Minibinder design against a Bdellovibrio MoaD/ThiS family protein

The target is a MoaD/ThiS family protein from Bdellovibrio.

Target sequence: MKIDIKLFGQAKDYFPTSHFQIMSEKESLTVAEIKMKLISQALQPEKSRALIEDSALATEVRVLQNHEQITSGGVIFVLPPVCGG

Starting binder sequence: DDEDEDEDERLRDLREDFAELIDLFLRLFRRSRREGRRPSRRLLALEARLEKLFEKFRKLLRNGGNEAEFEREYRRFMRALQRFIQLVRRAQAQ

In silico complex, binder last:
Amino acid sequence: MKIDIKLFGQAKDYFPTSHFQIMSEKESLTVAEIKMKLISQALQPEKSRALIEDSALATEVRVLQNHEQITSGGVIFVLPPVCGG
Amino acid sequence: DDEDEDEDERLRDLREDFAELIDLFLRLFRRSRREGRRPSRRLLALEARLEKLFEKFRKLLRNGGNEAEFEREYRRFMRALQRFIQLVRRAQAQ
Repeated sequence: MKIDIKLFGQAKDYFPTSHFQIMSEKESLTVAEIKMKLISQALQPEKSRALIEDSALATEVRVLQNHEQITSGGVIFVLPPVCGG
Repeated sequence: DDEDEDEDERLRDLREDFAELIDLFLRLFRRSRREGRRPSRRLLALEARLEKLFEKFRKLLRNGGNEAEFEREYRRFMRALQRFIQLVRRAQAQ
């Protein structure tokens, strides 16, 4: 499946672009699996891990819970946490 | 001291973020309305708050606010948006 990633805020600091695709041969991906793919593709994977793991993932119609999975491609919005400094 | 060019790029980037986030907000709100009949008072209040925060952010863009001001207002907007998304998600998961 193809997943179009859209990054916001601090998440953009870890990728060359704020919009890109990730691909998987699997027919379903959990939220955790999507986050692991994002971390593995980040410019500084170890630095990005905490931010990406704490981010909310959403589709155009709902925010995904951590236990959910997607079974079709589409757009995933990466909504980083709001941190007090 | 030619940091205005970097600031302009960051400000354009923030503006693009807000445009996409507003579009997401509207899609989630319209989806909730189709499924949940009419929005609750709490959901309407959050919508109004998000619009007010968005207008405050646009004022900072016009008036040349500093990065700390932009980051503060972005955090406020994101927090309110995340709460709005959670309320919409609960309505959809019924």

All structures and outcomes here come from computation, with no affinity measured.

The first variant combines L28H in the binder's helix 1 with R75W and M78K in helix 3, and it ranks lower than the starting design. Neither binder is placed on the target with confidence, so no contacts explain the difference. The starting design remains the current lead.

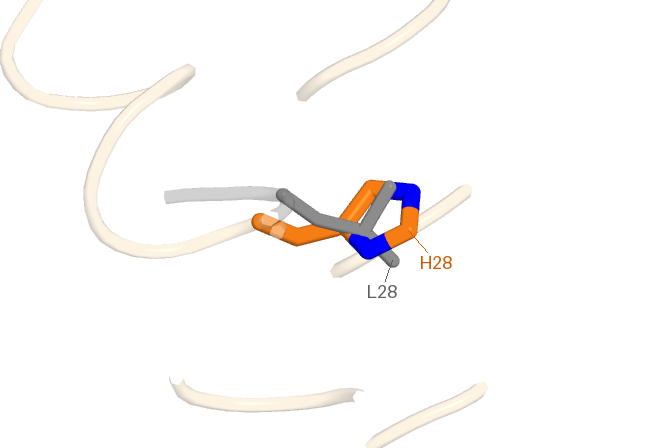
L28H with the old binder laid onto the new pose, in the close-up colours of gray for old side chains, orange for new and blue for target residues, none of which is near enough to draw here. In every panel, a dashed line is a polar contact in that particular model; the discussion ignores those that don't recur across predictions.

With L28F and R31Y, both in helix 1, the predicted effect is negative. These two aromatic side chains leave the binding mode as uncertain as before, and the pair is dropped.

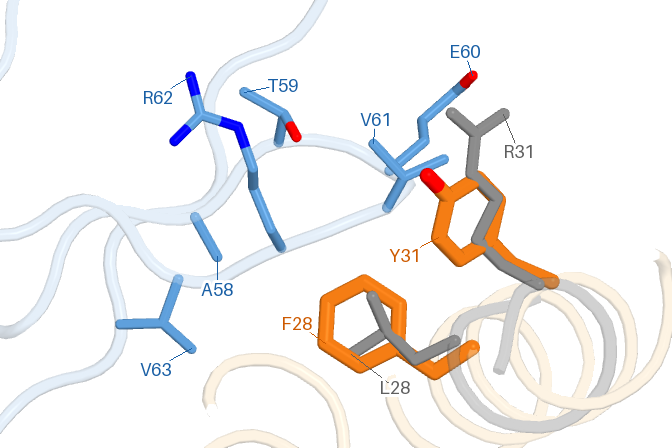
L28F and R31Y beside target residues Ala58 to Val63.

The pairing of L28W and M78Y ranks far higher, and a confident pose appears. Binder Trp28 packs against the target's Ala58, Val61, Arg62 and Val63 and hydrogen-bonds to the Thr59 backbone. Binder Tyr78 rests on target Val82 and hydrogen-bonds to the Pro80 backbone. Both side chains combine a broad ring with a hydrogen-bond donor, which plausibly suits loops offering nonpolar surface alongside exposed backbone. The credit is shared, and this variant becomes the current lead.

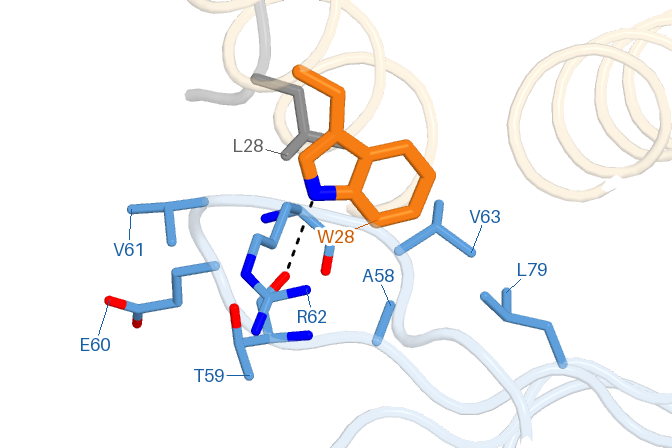
L28W with target residues Ala58 to Val63 and Leu79.

L21I with R89F is predicted to be very damaging. Binder Ile21 keeps leucine's contact with target Phe8 and adds Leu79, while binder Leu24 also reaches Phe8. In helix 3, Phe89 lies on target Val63 as arginine did, but cannot make its hydrogen bond to Asn66. That loss, or a β-branched residue fitting poorly at 21, may outweigh the extra packing.

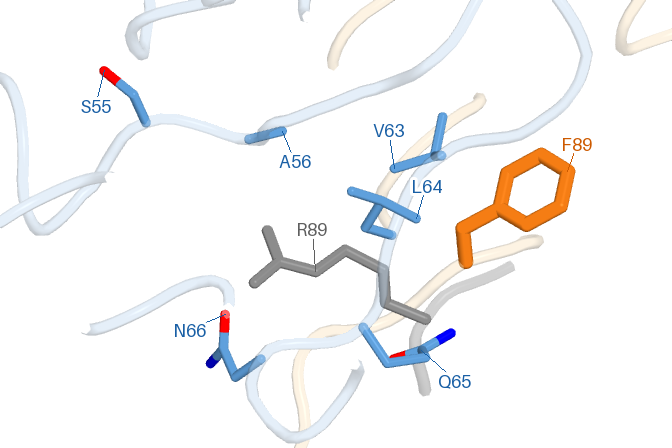
R89F near target Ser55, Ala56 and Val63 to Asn66.

A variant carrying D17E, E20M and L21R ranks far lower and no longer docks convincingly. In the current lead, all three helix 1 residues pack on target Phe8, with Asp17 also forming a salt bridge to target Lys12 and Glu20 one to Lys6. Removing an acid and putting arginine beside an aromatic ring and two lysines probably disrupts this patch.

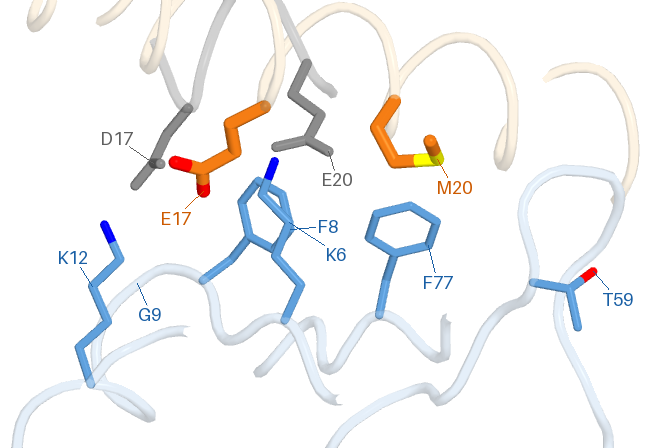
D17E and E20M with target Lys6, Phe8, Gly9, Lys12, Thr59 and Phe77.

D17I plus E20R is expected to give a much weaker binder, again with no reliable pose. Both salt bridges to the target's lysines are given up, and a positive charge now sits where Glu20 met Lys6, so electrostatic mismatch is a likely cause.

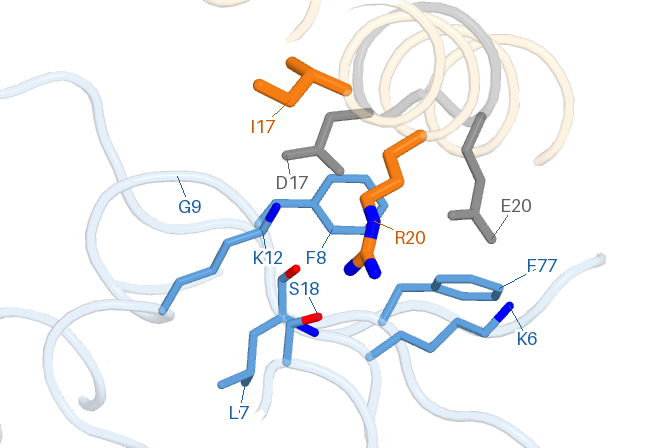
E20R and D17I laid onto the earlier pose, near target Lys6, Phe8, Lys12 and Phe77.

For D13E, Y74N and R75H, the predicted effect is strongly negative, and the pose becomes uncertain. Binder Asp13 and Arg75 had no consistent target partner, and Tyr74 only grazed target Phe8 and Gly9. Such sparse contacts do not explain the drop, although the tyrosine may help support the binder's own structure.

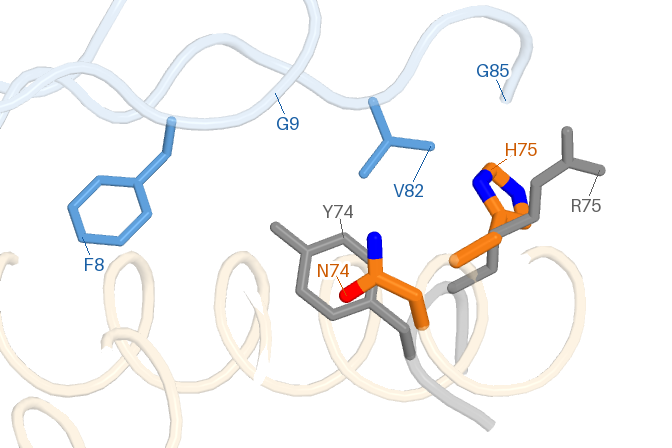
R75H and Y74N with target Phe8, Gly9, Val82 and Gly85.

R31V and R75K are predicted to be tolerated, leaving the ranking about the same. Binder Val31 packs on target Val61 just as arginine did, suggesting that this contact needs no charge, and position 75 still has no regular partner. Neither substitution is kept.

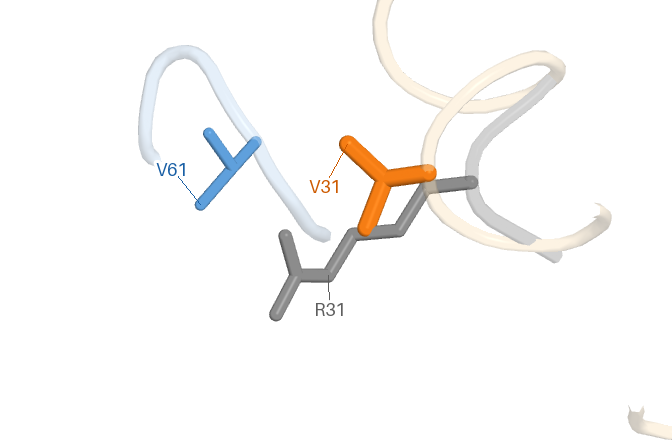
R31V next to target Val61.

The combination of E20I and R89K is predicted to be advantageous. Binder Ile20 gives up the salt bridge to target Lys6 but packs on Phe77 as well as Phe8. Binder Asp17 picks up Lys6, and Arg27 gains contact with target Glu60. Lys89 keeps target Val63 and, in place of arginine's bond to Asn66, packs on Gln65 and hydrogen-bonds to it through its own backbone. Position 20 thus appears not to need an acid while Asp17 serves both lysines. Either substitution could be responsible, and both enter the current lead.

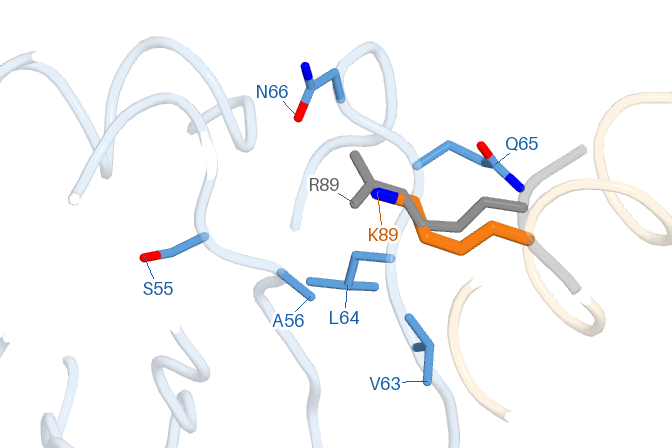
R89K near target Ser55, Ala56 and Val63 to Asn66.

D23R, R31H and E51I together rank about level with the current lead. Binder Arg23 and Arg27 form salt bridges to target Glu60. His31 packs on target Val61 and Arg62, relieving the like-charge approach of binder Arg31 to Arg62, while position 51 in helix 2 stays out of the interface. These favorable-looking contacts bring no clear gain, and the variant is set aside.

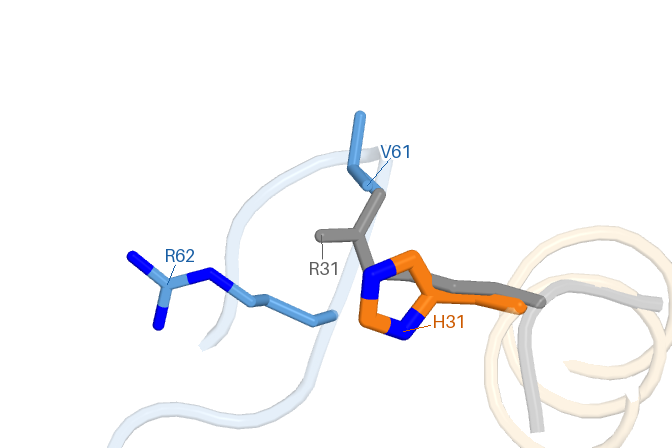
R31H beside target Val61 and Arg62.

The set D17E, I20V and R79K ranks lower. Binder Glu17 keeps target Phe8 and Lys12 but loses Lys6, and the smaller Val20 no longer reaches Phe77. Binder Lys79 still packs on target Val82 but lacks arginine's hydrogen bond to the Gly85 backbone. Each conservative substitution sheds a contact, and any of them may contribute.

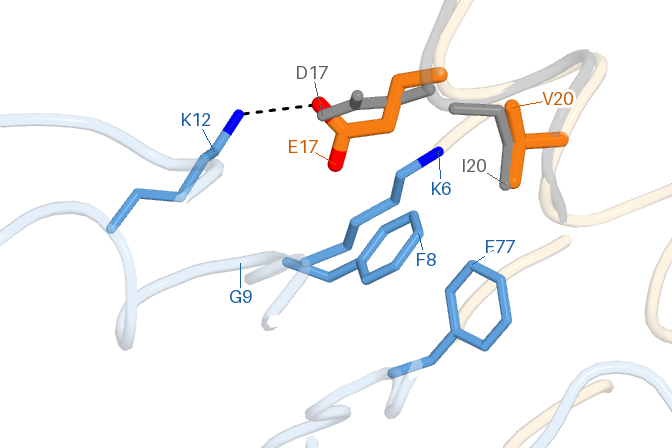
D17E and I20V with target Lys6, Phe8, Gly9, Lys12 and Phe77.

With D23R, R31H and F84W, the design is expected to be a stronger binder. His31 again packs on target Val61 and Arg62, Arg23 has no lasting partner this time, and Trp84 in helix 3 just brushes target Val63. Binder Trp28 gains target Leu79, while Ile20 loses Phe77 and Arg27 its packing on Glu60. Since D23R and R31H gave no gain alongside E51I, Trp84 may be the difference, perhaps by adjusting how the helices sit, though it is not tested alone. All three are carried into the current lead.

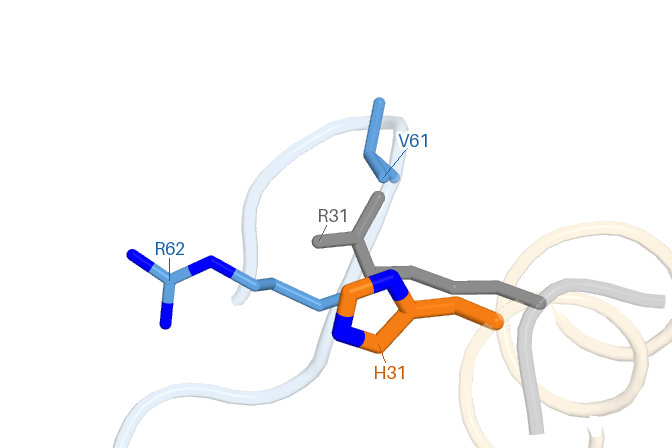
R31H with target Val61 and Arg62.

The predicted effect of R27S and E69R is neutral. Binder Ser27 trades arginine's salt bridge with target Glu60 for a hydrogen bond to that residue's backbone, and binder Arg23 takes over the bridge, which may compensate. Position 69 has no stable target contact either way. The current lead stands.

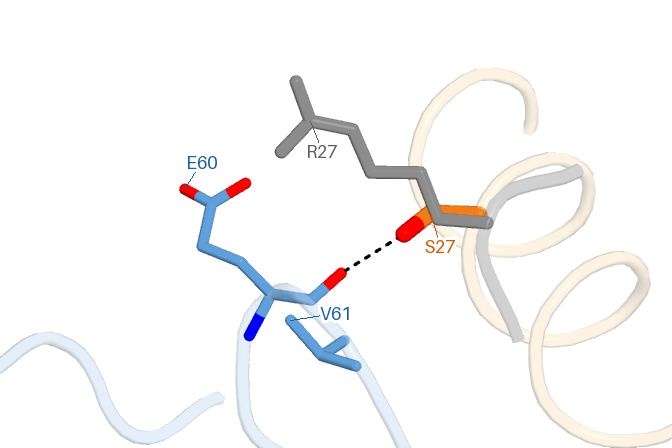
R27S near target Glu60 and Val61.

D13E, L43V and I85V are predicted to be tolerated but are not adopted. The longer binder Glu13 reaches target Lys12 for a salt bridge, Val85 keeps isoleucine's contact with target Val63, and binder Lys89 loses its packing on Gln65. Position 43 in helix 2 remains outside the interface. Small gains and losses may cancel.

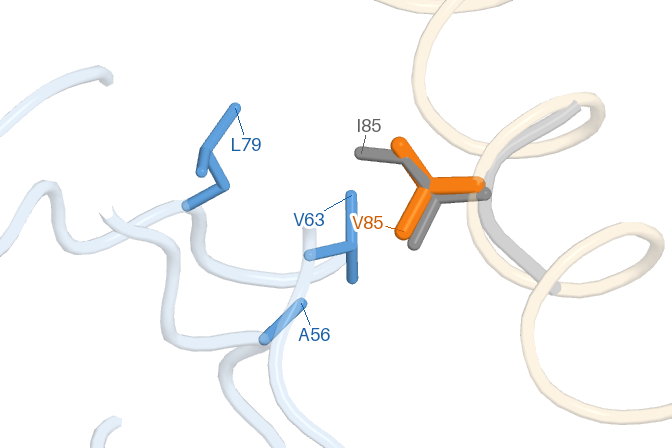
I85V with target Ala56, Val63 and Leu79.

A variant with D13E, E51I and L87T also ranks about the same and is not kept. Binder Glu13 again pairs with target Lys12, while positions 51 and 87 hold no target contact before or after. Another acid seems to add little for a lysine that binder Asp17 already engages.

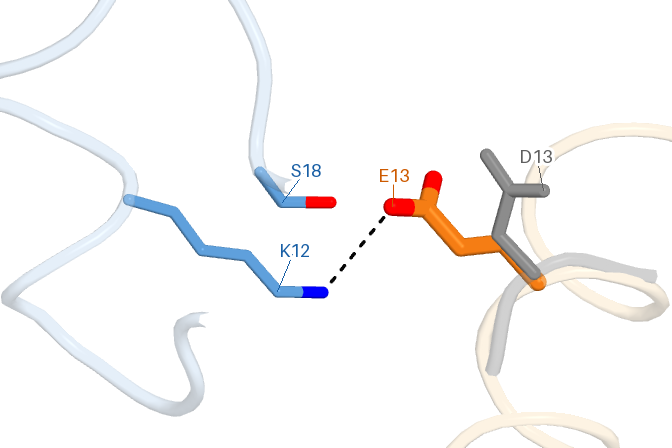
D13E near target Lys12 and Ser18.

W28H, Y78I and Q82V are predicted to be highly damaging. Binder His28 hydrogen-bonds to the backbone of target Thr59, Glu60 and Arg62 but loses tryptophan's packing on Ala58, Val63 and Leu79. Binder Ile78 and Val82 still pack against the target, yet cannot make the bonds of Tyr78 to the Pro80 backbone or of Gln82 to the Leu79 and Pro80 backbone. Binder His31 also loses target Arg62. New contacts, including binder Ile20 with Phe77 and Tyr74 with the Gly9 backbone, apparently cannot replace the large ring and the helix 3 hydrogen bonds.

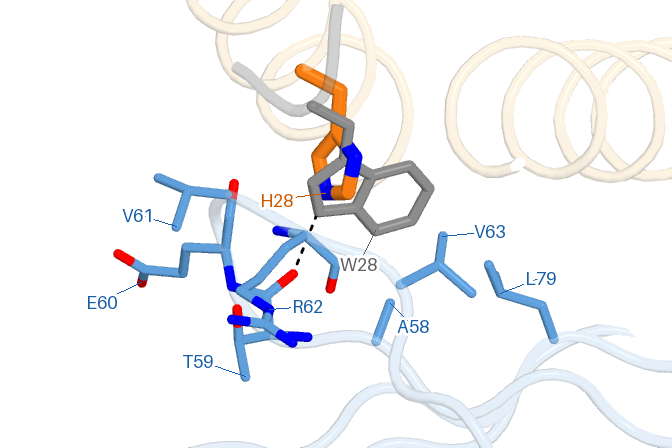
W28H with target residues Ala58 to Val63 and Leu79.

The substitutions L21V, R27Y and Y74F rank far lower. Binder Val21 still touches target Phe8, but Tyr27 exchanges the Glu60 salt bridge for packing on target Val61, which binder His31 then loses. Phe74 gives up tyrosine's faint contact with Phe8. Since serine was tolerated at 27, the missing bridge alone is an unlikely explanation. Crowding by Tyr27, or the changes at 21 and 74, may matter more.

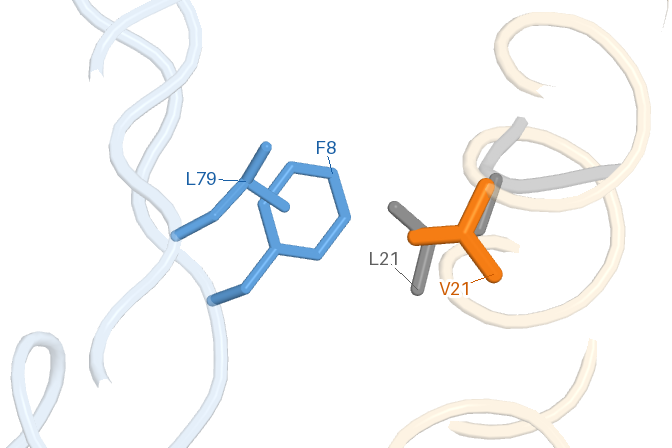
L21V beside target Phe8 and Leu79.

D6A with Q92G has no clear predicted effect and is not retained. Binder position 6 makes no persistent target contact, and Gly92 only skims target Gln65, where glutamine made a hydrogen bond. That bond near the end of helix 3 appears dispensable.

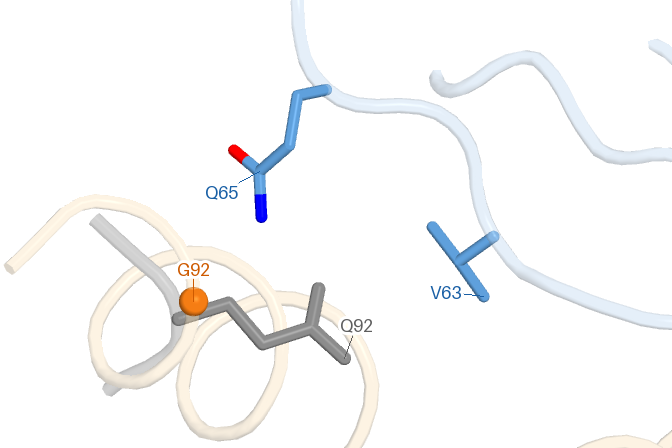
Q92G near target Val63 and Gln65.

The best design overall carries E20I, D23R, L28W, R31H, M78Y, F84W and R89K. It ranks far higher than the start and has a confident predicted interface.

Final binder sequence: DDEDEDEDERLRDLREDFAILIRLFLRWFRHSRREGRRPSRRLLALEARLEKLFEKFRKLLRNGGNEAEFEREYRRFYRALQRWIQLVKRAQAQ

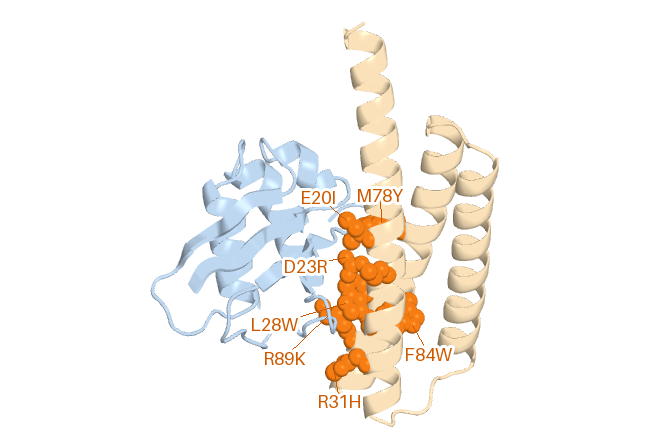
The final complex, with the target in pale blue, the binder in pale orange and side chains that differ from the start as orange spheres.

The predictions favor a binder that covers the target's nonpolar patches while hydrogen-bonding to the neighboring backbone. Trp28 supplies a large ring and a donor for the target's Ala58 to Val63 stretch and Leu79. Binder Tyr78 and Gln82 supply donors for the backbone at target Leu79 and Pro80, and join Arg79 in packing on target Val82. Around target Phe8, the preferred binder residues are aliphatic Ile20 and Leu21, with Asp17 pairing with both Lys6 and Lys12. Binder Leu24 covers target Phe77 and Glu60, Arg27 pairs with Glu60, and His31 lies on Val61 and Arg62 without a full positive charge. Binder Ile85 and Lys89 cover target Val63, with the lysine also hydrogen-bonding to Gln65 and Asn66.

The predictions disfavor variants that shrink Trp28, remove the donors at 78 and 82, put arginine at 20 or 21, or place phenylalanine at 89. Every variant replacing Asp17, Leu21 or Tyr74 also ranks lower, although these all involve several substitutions at once. Extra salt bridges at the rim bring little predicted benefit.